User: The target is the response regulator SirA from Shewanella: MTFIDLTAYRCPLALVKLKLALKGLDDMERAQISLADAGSRRDVPRFLTKAQYQIQELRNDEQMLVLAVVKTANA
The starting nanobody is: QVQLVESGGGLVQAGGSLRLSCAASGFISDFLLPAWFRRAPGKEREFVAAISSARGTTYYTDSVKGRFTISRDHAKNTVSLQMNSLRPEDTAVYYCARSPHGVVVTSEEEFDYWGQGTRVTVSA
Where does it sit?

Advisor: Everything said here about binding rests on computed models of the complex and their assessment, not on measurement. Residues are numbered sequentially along each chain, not by an antibody scheme.

The binder's CDR3 runs along a target strand, with Val103 and Val105 pairing backbone to backbone with target Asp5 and Phe3. CDR2 also meets that strand and reaches target Thr7, Ala8, Ser34, Ala36 and Met64, while framework Phe47 rests against target Phe3.

User: What does changing binder Val104 to Ala do?

Advisor: Predicted affinity falls. In CDR3, valine rests against Ala21 on a target helix, whereas alanine only grazes that residue and target Thr2, Phe3 and Ile4. A methyl group is probably too small to fill the space.

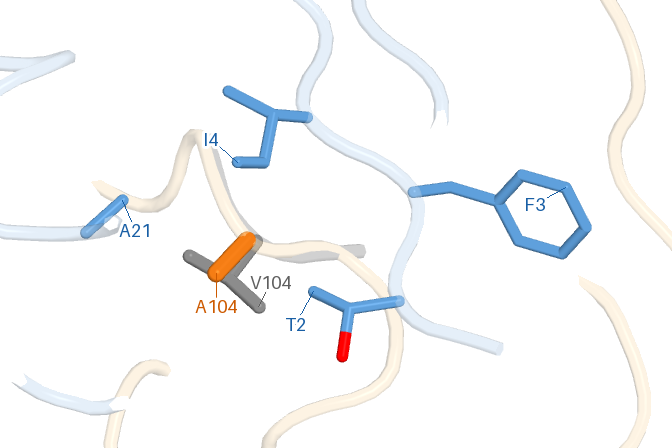
Val104 to Ala, with the old side chain gray, the new one orange, and target Thr2, Phe3, Ile4 and Ala21 blue. Throughout, dashed lines are the polar contacts of just the one model drawn; the text goes by what most predictions agree on, which may be fewer bonds.

User: And Thr106 to Asn?

Advisor: This mutant is expected to be a far stronger binder, and it becomes the parent sequence. Either residue at this CDR3 position lies against target Thr2 and Phe3 and hydrogen-bonds to the Phe3 backbone, but asparagine also bonds to the backbone of target Met1. The reach of its amide plausibly explains the gain, which comes despite binder Ser52 losing its bond to target Asp5.

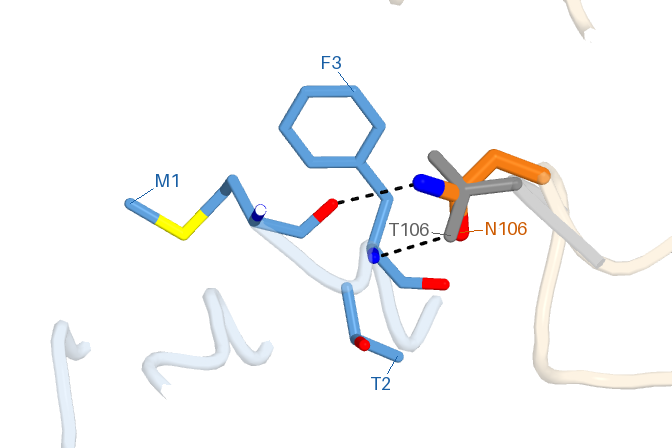
Thr106 to Asn, beside target Met1, Thr2 and Phe3.

User: What about Tyr59 to Phe?

Advisor: It comes out behind in the prediction. The CDR2 ring still lies on target Phe3 and Asp5, but without the hydroxyl it loses its hydrogen bonds to target Asp5 and Ser34. Binder Ser52 regains its bond to Asp5, apparently without making up the difference.

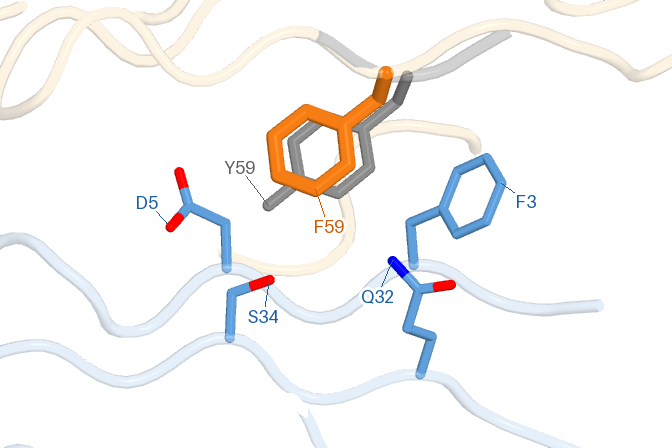
Tyr59 to Phe, with target Phe3, Asp5, Gln32 and Ser34.

User: Val103 to Pro together with Asn106 to Asp?

Advisor: Predicted affinity falls sharply. Proline keeps a backbone bond to target Asp5 and contact with Leu6 and Lys17, but trades packing against Tyr9 for Ile4 and Asp5. Aspartate, lacking the amide's hydrogen donor, loses the bond to target Met1. Either CDR3 change could be responsible.

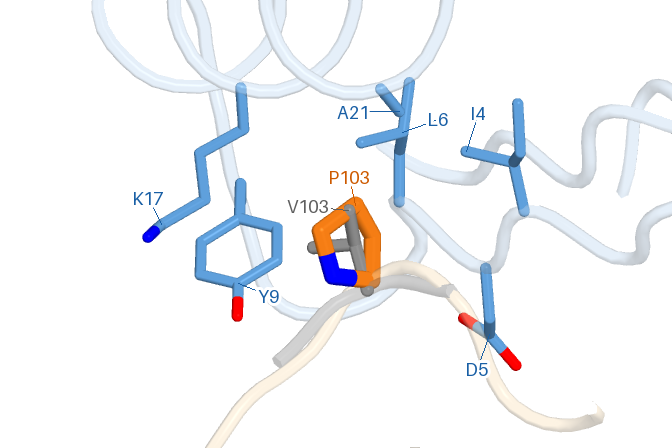
Val103 to Pro, among target Ile4, Asp5, Leu6, Tyr9 and Lys17.

User: Val103 to Tyr with Val105 to Arg?

Advisor: The mutant comes out far behind in the prediction. In the parent sequence these valines pair with the target strand, but the mutant has no reliable modelled placement, so its contacts cannot be read. Bulkier side chains may disrupt the pairing.

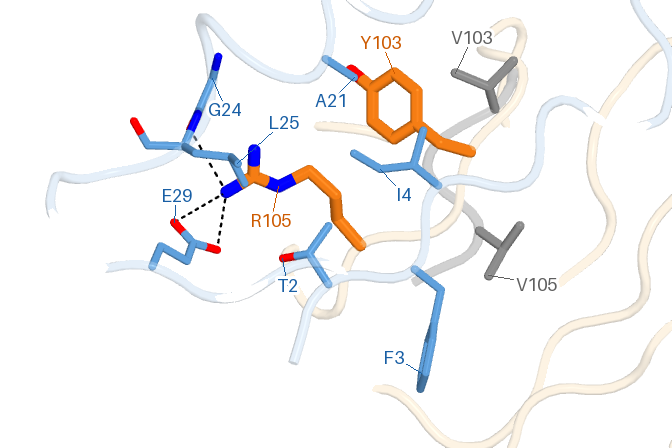
Val103 to Tyr and Val105 to Arg, with target residues including Thr2, Phe3, Ile4 and Ala21.

User: How about Thr57 to Ile with Asn106 to Thr?

Advisor: It is expected to be a weaker binder. In CDR2, isoleucine keeps the contact with target Met64 and adds Thr7, which binder Arg55 stops touching. Thr106 gives up the bond to target Met1. That reversion is the likely cause, since Thr and Asn have already been compared alone.

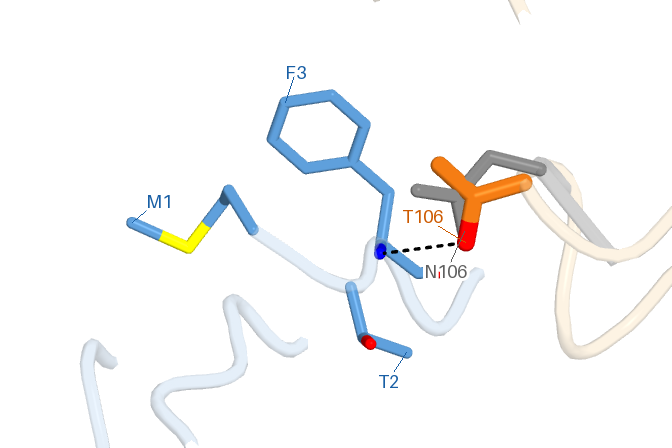
Asn106 to Thr, beside target Met1, Thr2 and Phe3.

User: Ala54 to Asn?

Advisor: Predicted affinity is about level, so the parent sequence stays. This CDR2 residue exchanges packing against target Ala8 for a hydrogen bond to Thr7. Meanwhile, binder Ser52 loses its bond to Thr7 and binder Thr57 its contact with target Met64, so gains and losses may cancel.

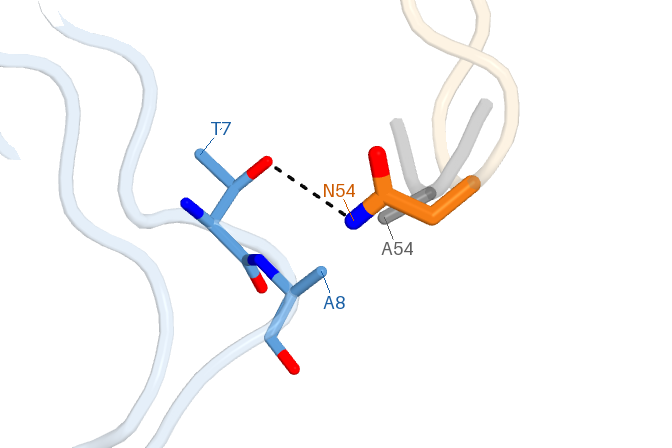
Ala54 to Asn, near target Thr7 and Ala8.

User: What happens with Pro100 to Trp plus Asn106 to Ile?

Advisor: This pair comes out behind in the prediction. Pro100 in CDR3 brushes target Tyr9, while tryptophan finds no lasting partner. Isoleucine holds target Phe3 but loses Met1 and Thr2. The binder also shifts: its Val104 gains a backbone bond to target Asp5, and CDR2 loses contacts with target Thr7 and Ala8. Neither change can be blamed alone.

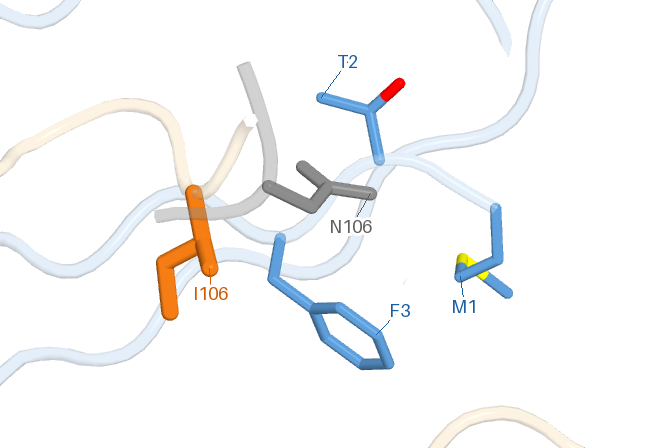
Asn106 to Ile, beside target Met1, Thr2 and Phe3.

User: And Phe111 to Tyr?

Advisor: Predicted affinity rises, and Tyr111 joins the parent sequence. Neither ring at this CDR3 position consistently touches the target, so the contacts do not explain the gain.

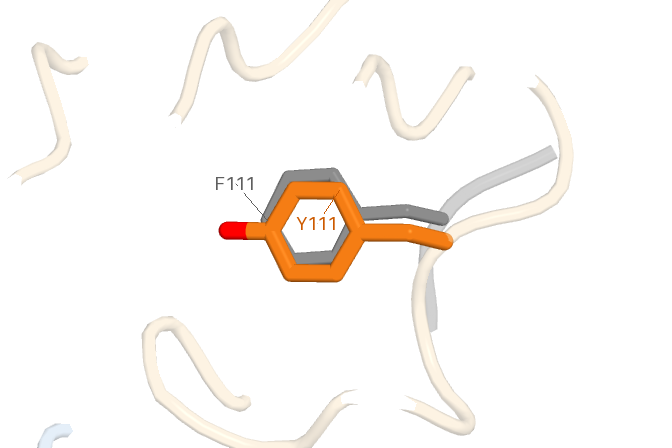
Phe111 to Tyr, with no target residue close enough to draw.

User: Leu32 to His?

Advisor: It comes out about even in the prediction and is not kept. Leucine in CDR1 has no stable contact with the target, and histidine only skims target Asp5 and Ala8, probably too lightly to matter.

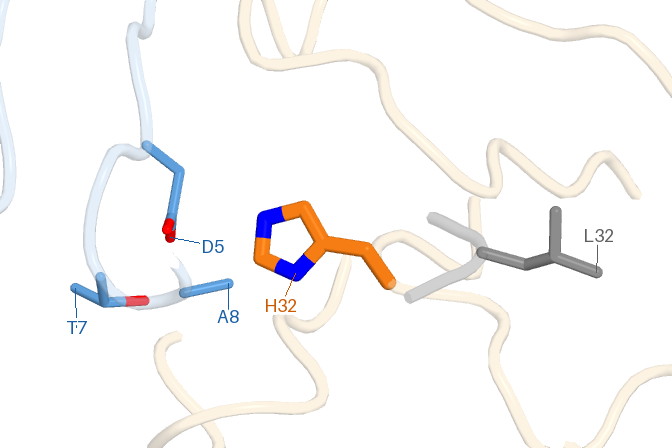
Leu32 to His, near target Asp5, Thr7 and Ala8.

User: What about Tyr59 to Leu?

Advisor: A much weaker binder is expected. Leucine still touches target Phe3, but loses the packing against Asp5 and the hydrogen bonds to Asp5 and Ser34. Alongside the milder loss with phenylalanine, this suggests that ring and hydroxyl each contribute.

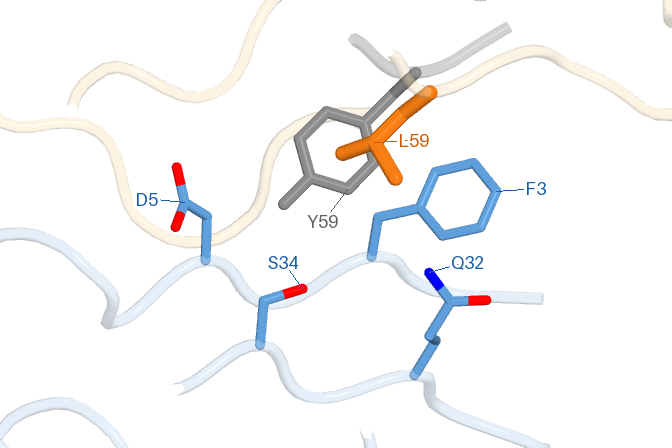
Tyr59 to Leu, with target Phe3, Asp5, Gln32 and Ser34.

User: Arg55 to Tyr with Val104 to Ile?

Advisor: Predicted affinity barely moves, and neither change is kept. In CDR2, tyrosine lies against target Thr7 and Ala36 as arginine does, and adds Met64. Isoleucine keeps valine's contact with target Ala21, while binder His101 loses a backbone bond to target Lys17. The largely preserved packing may explain the tie.

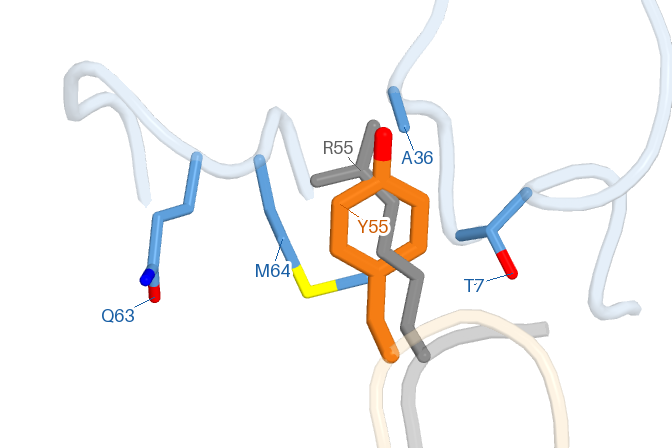
Arg55 to Tyr, with target Thr7, Ala36, Gln63 and Met64.

User: Thr57 to Ser?

Advisor: The prediction puts it level with the parent sequence, which keeps threonine. Without the methyl group, packing against target Met64 fades to a light touch on Met64 and Asp5, and binder Ser52 regains its bond to Asp5. That packing seems either minor or compensated.

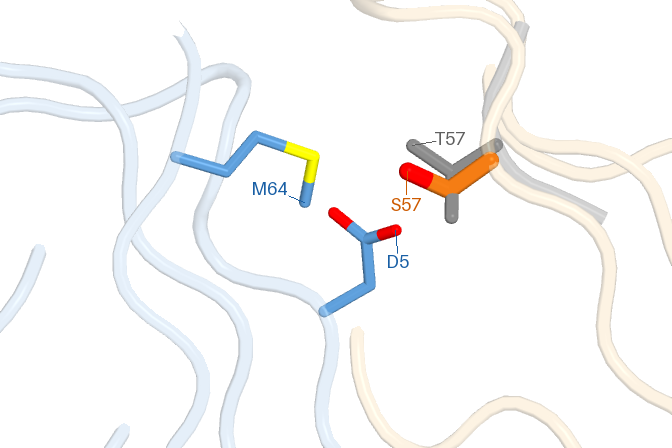
Thr57 to Ser, near target Asp5 and Met64.

User: How about Leu32 to Ser with Pro34 to Asp?

Advisor: The mutant comes out ahead in the prediction, and both changes enter the parent sequence. Neither original CDR1 residue holds a target contact, nor does Asp34, and Ser32 only grazes target Tyr9. Binder Val103 gains packing against target Ile4, so the effect may be indirect, and it cannot be assigned to either change.

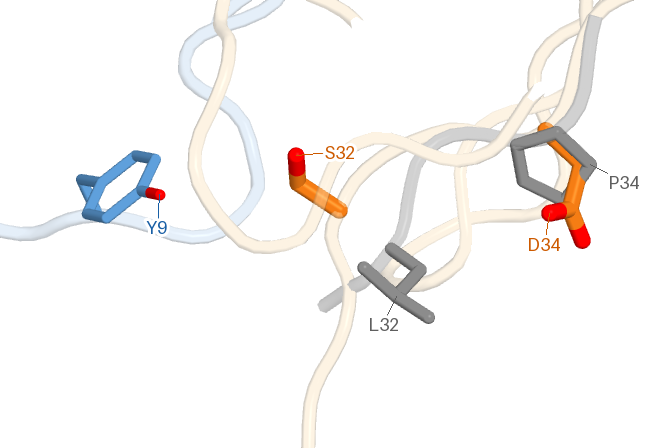
Leu32 to Ser and Pro34 to Asp, with target Tyr9.

User: Arg55 to Gly with Asn106 to Asp?

Advisor: Predicted affinity falls steeply. In the current parent sequence, Arg55 lies against target Thr7 and Ala36 and hydrogen-bonds to Gln63, all of which glycine gives up. Asp106 keeps the bond to target Phe3 but loses the one to Met1. Both losses may contribute.

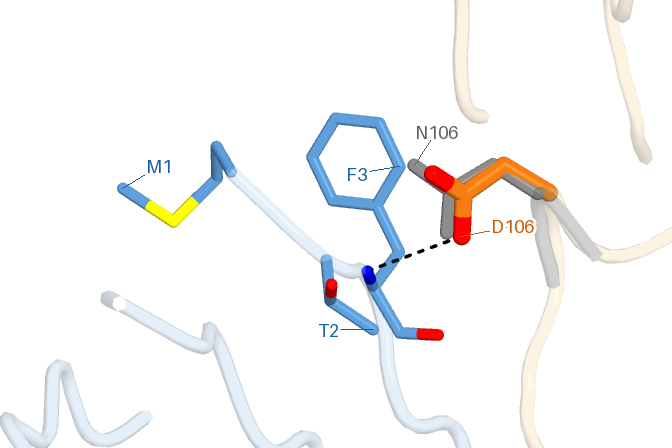
Asn106 to Asp, beside target Met1, Thr2 and Phe3.

User: And Val103 to Asp?

Advisor: It is expected to be a far weaker binder. Aspartate keeps the backbone bond to target Asp5 and even adds a salt bridge to Lys17 and a hydrogen bond to Tyr9. However, packing against target Ile4 and Lys17 goes, as does binder His101's backbone bond to Tyr9. Burying a charge in this largely nonpolar spot probably costs more than the new bonds repay.

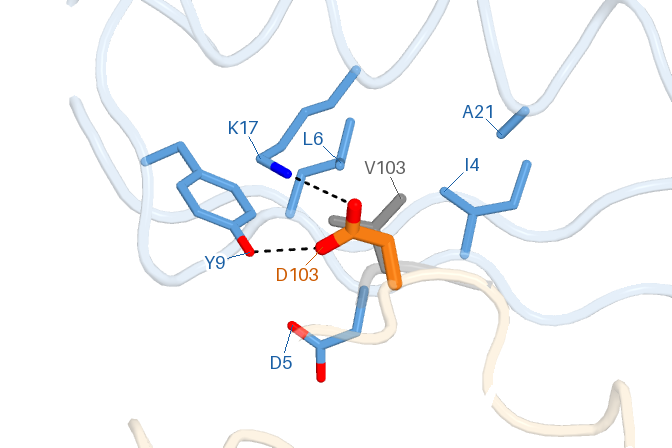
Val103 to Asp, among target Ile4, Asp5, Leu6, Tyr9 and Lys17.

User: Which design is best overall, and what does this target want?

Advisor: The best carries Leu32 to Ser, Pro34 to Asp, Thr106 to Asn and Phe111 to Tyr. It comes out far ahead of the start in the prediction, with a confidently modelled interface.

Its sequence is: QVQLVESGGGLVQAGGSLRLSCAASGFISDFSLDAWFRRAPGKEREFVAAISSARGTTYYTDSVKGRFTISRDHAKNTVSLQMNSLRPEDTAVYYCARSPHGVVVNSEEEYDYWGQGTRVTVSA

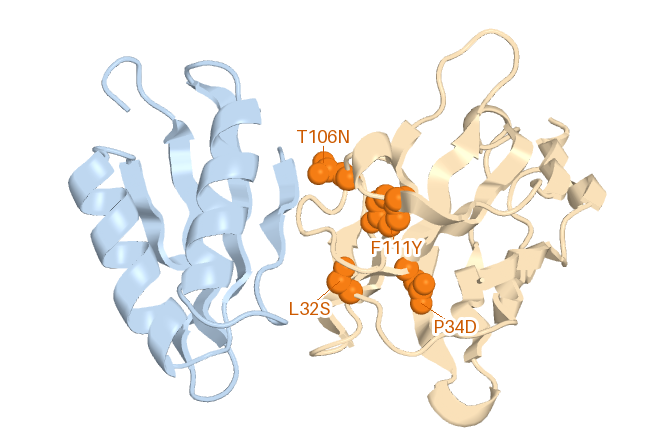
The whole final complex, with the target pale blue, the binder pale orange, and side chains that differ from the start as orange spheres.

The predictions favor a CDR3 that pairs with the target strand at Phe3 and Asp5, using compact nonpolar valines at binder positions 103 and 105. Position 104 does better with enough bulk to reach target Ala21, and position 106 with an asparagine that bonds to the backbone of target Met1 and Phe3. In CDR2, they favor Tyr59, with its ring on target Phe3 and its hydroxyl at Asp5 and Ser34, while binder positions 54 and 57 tolerate modest changes. Tyr111 and the Ser32 and Asp34 pair help the binder for reasons the contacts leave unclear.

The predictions argue against aspartate at 103, alanine at 104, and removing the hydroxyl or ring at 59. Proline or tyrosine at 103, arginine at 105, glycine at 55, and aspartate or isoleucine at 106 also look risky, though each appears only alongside another change.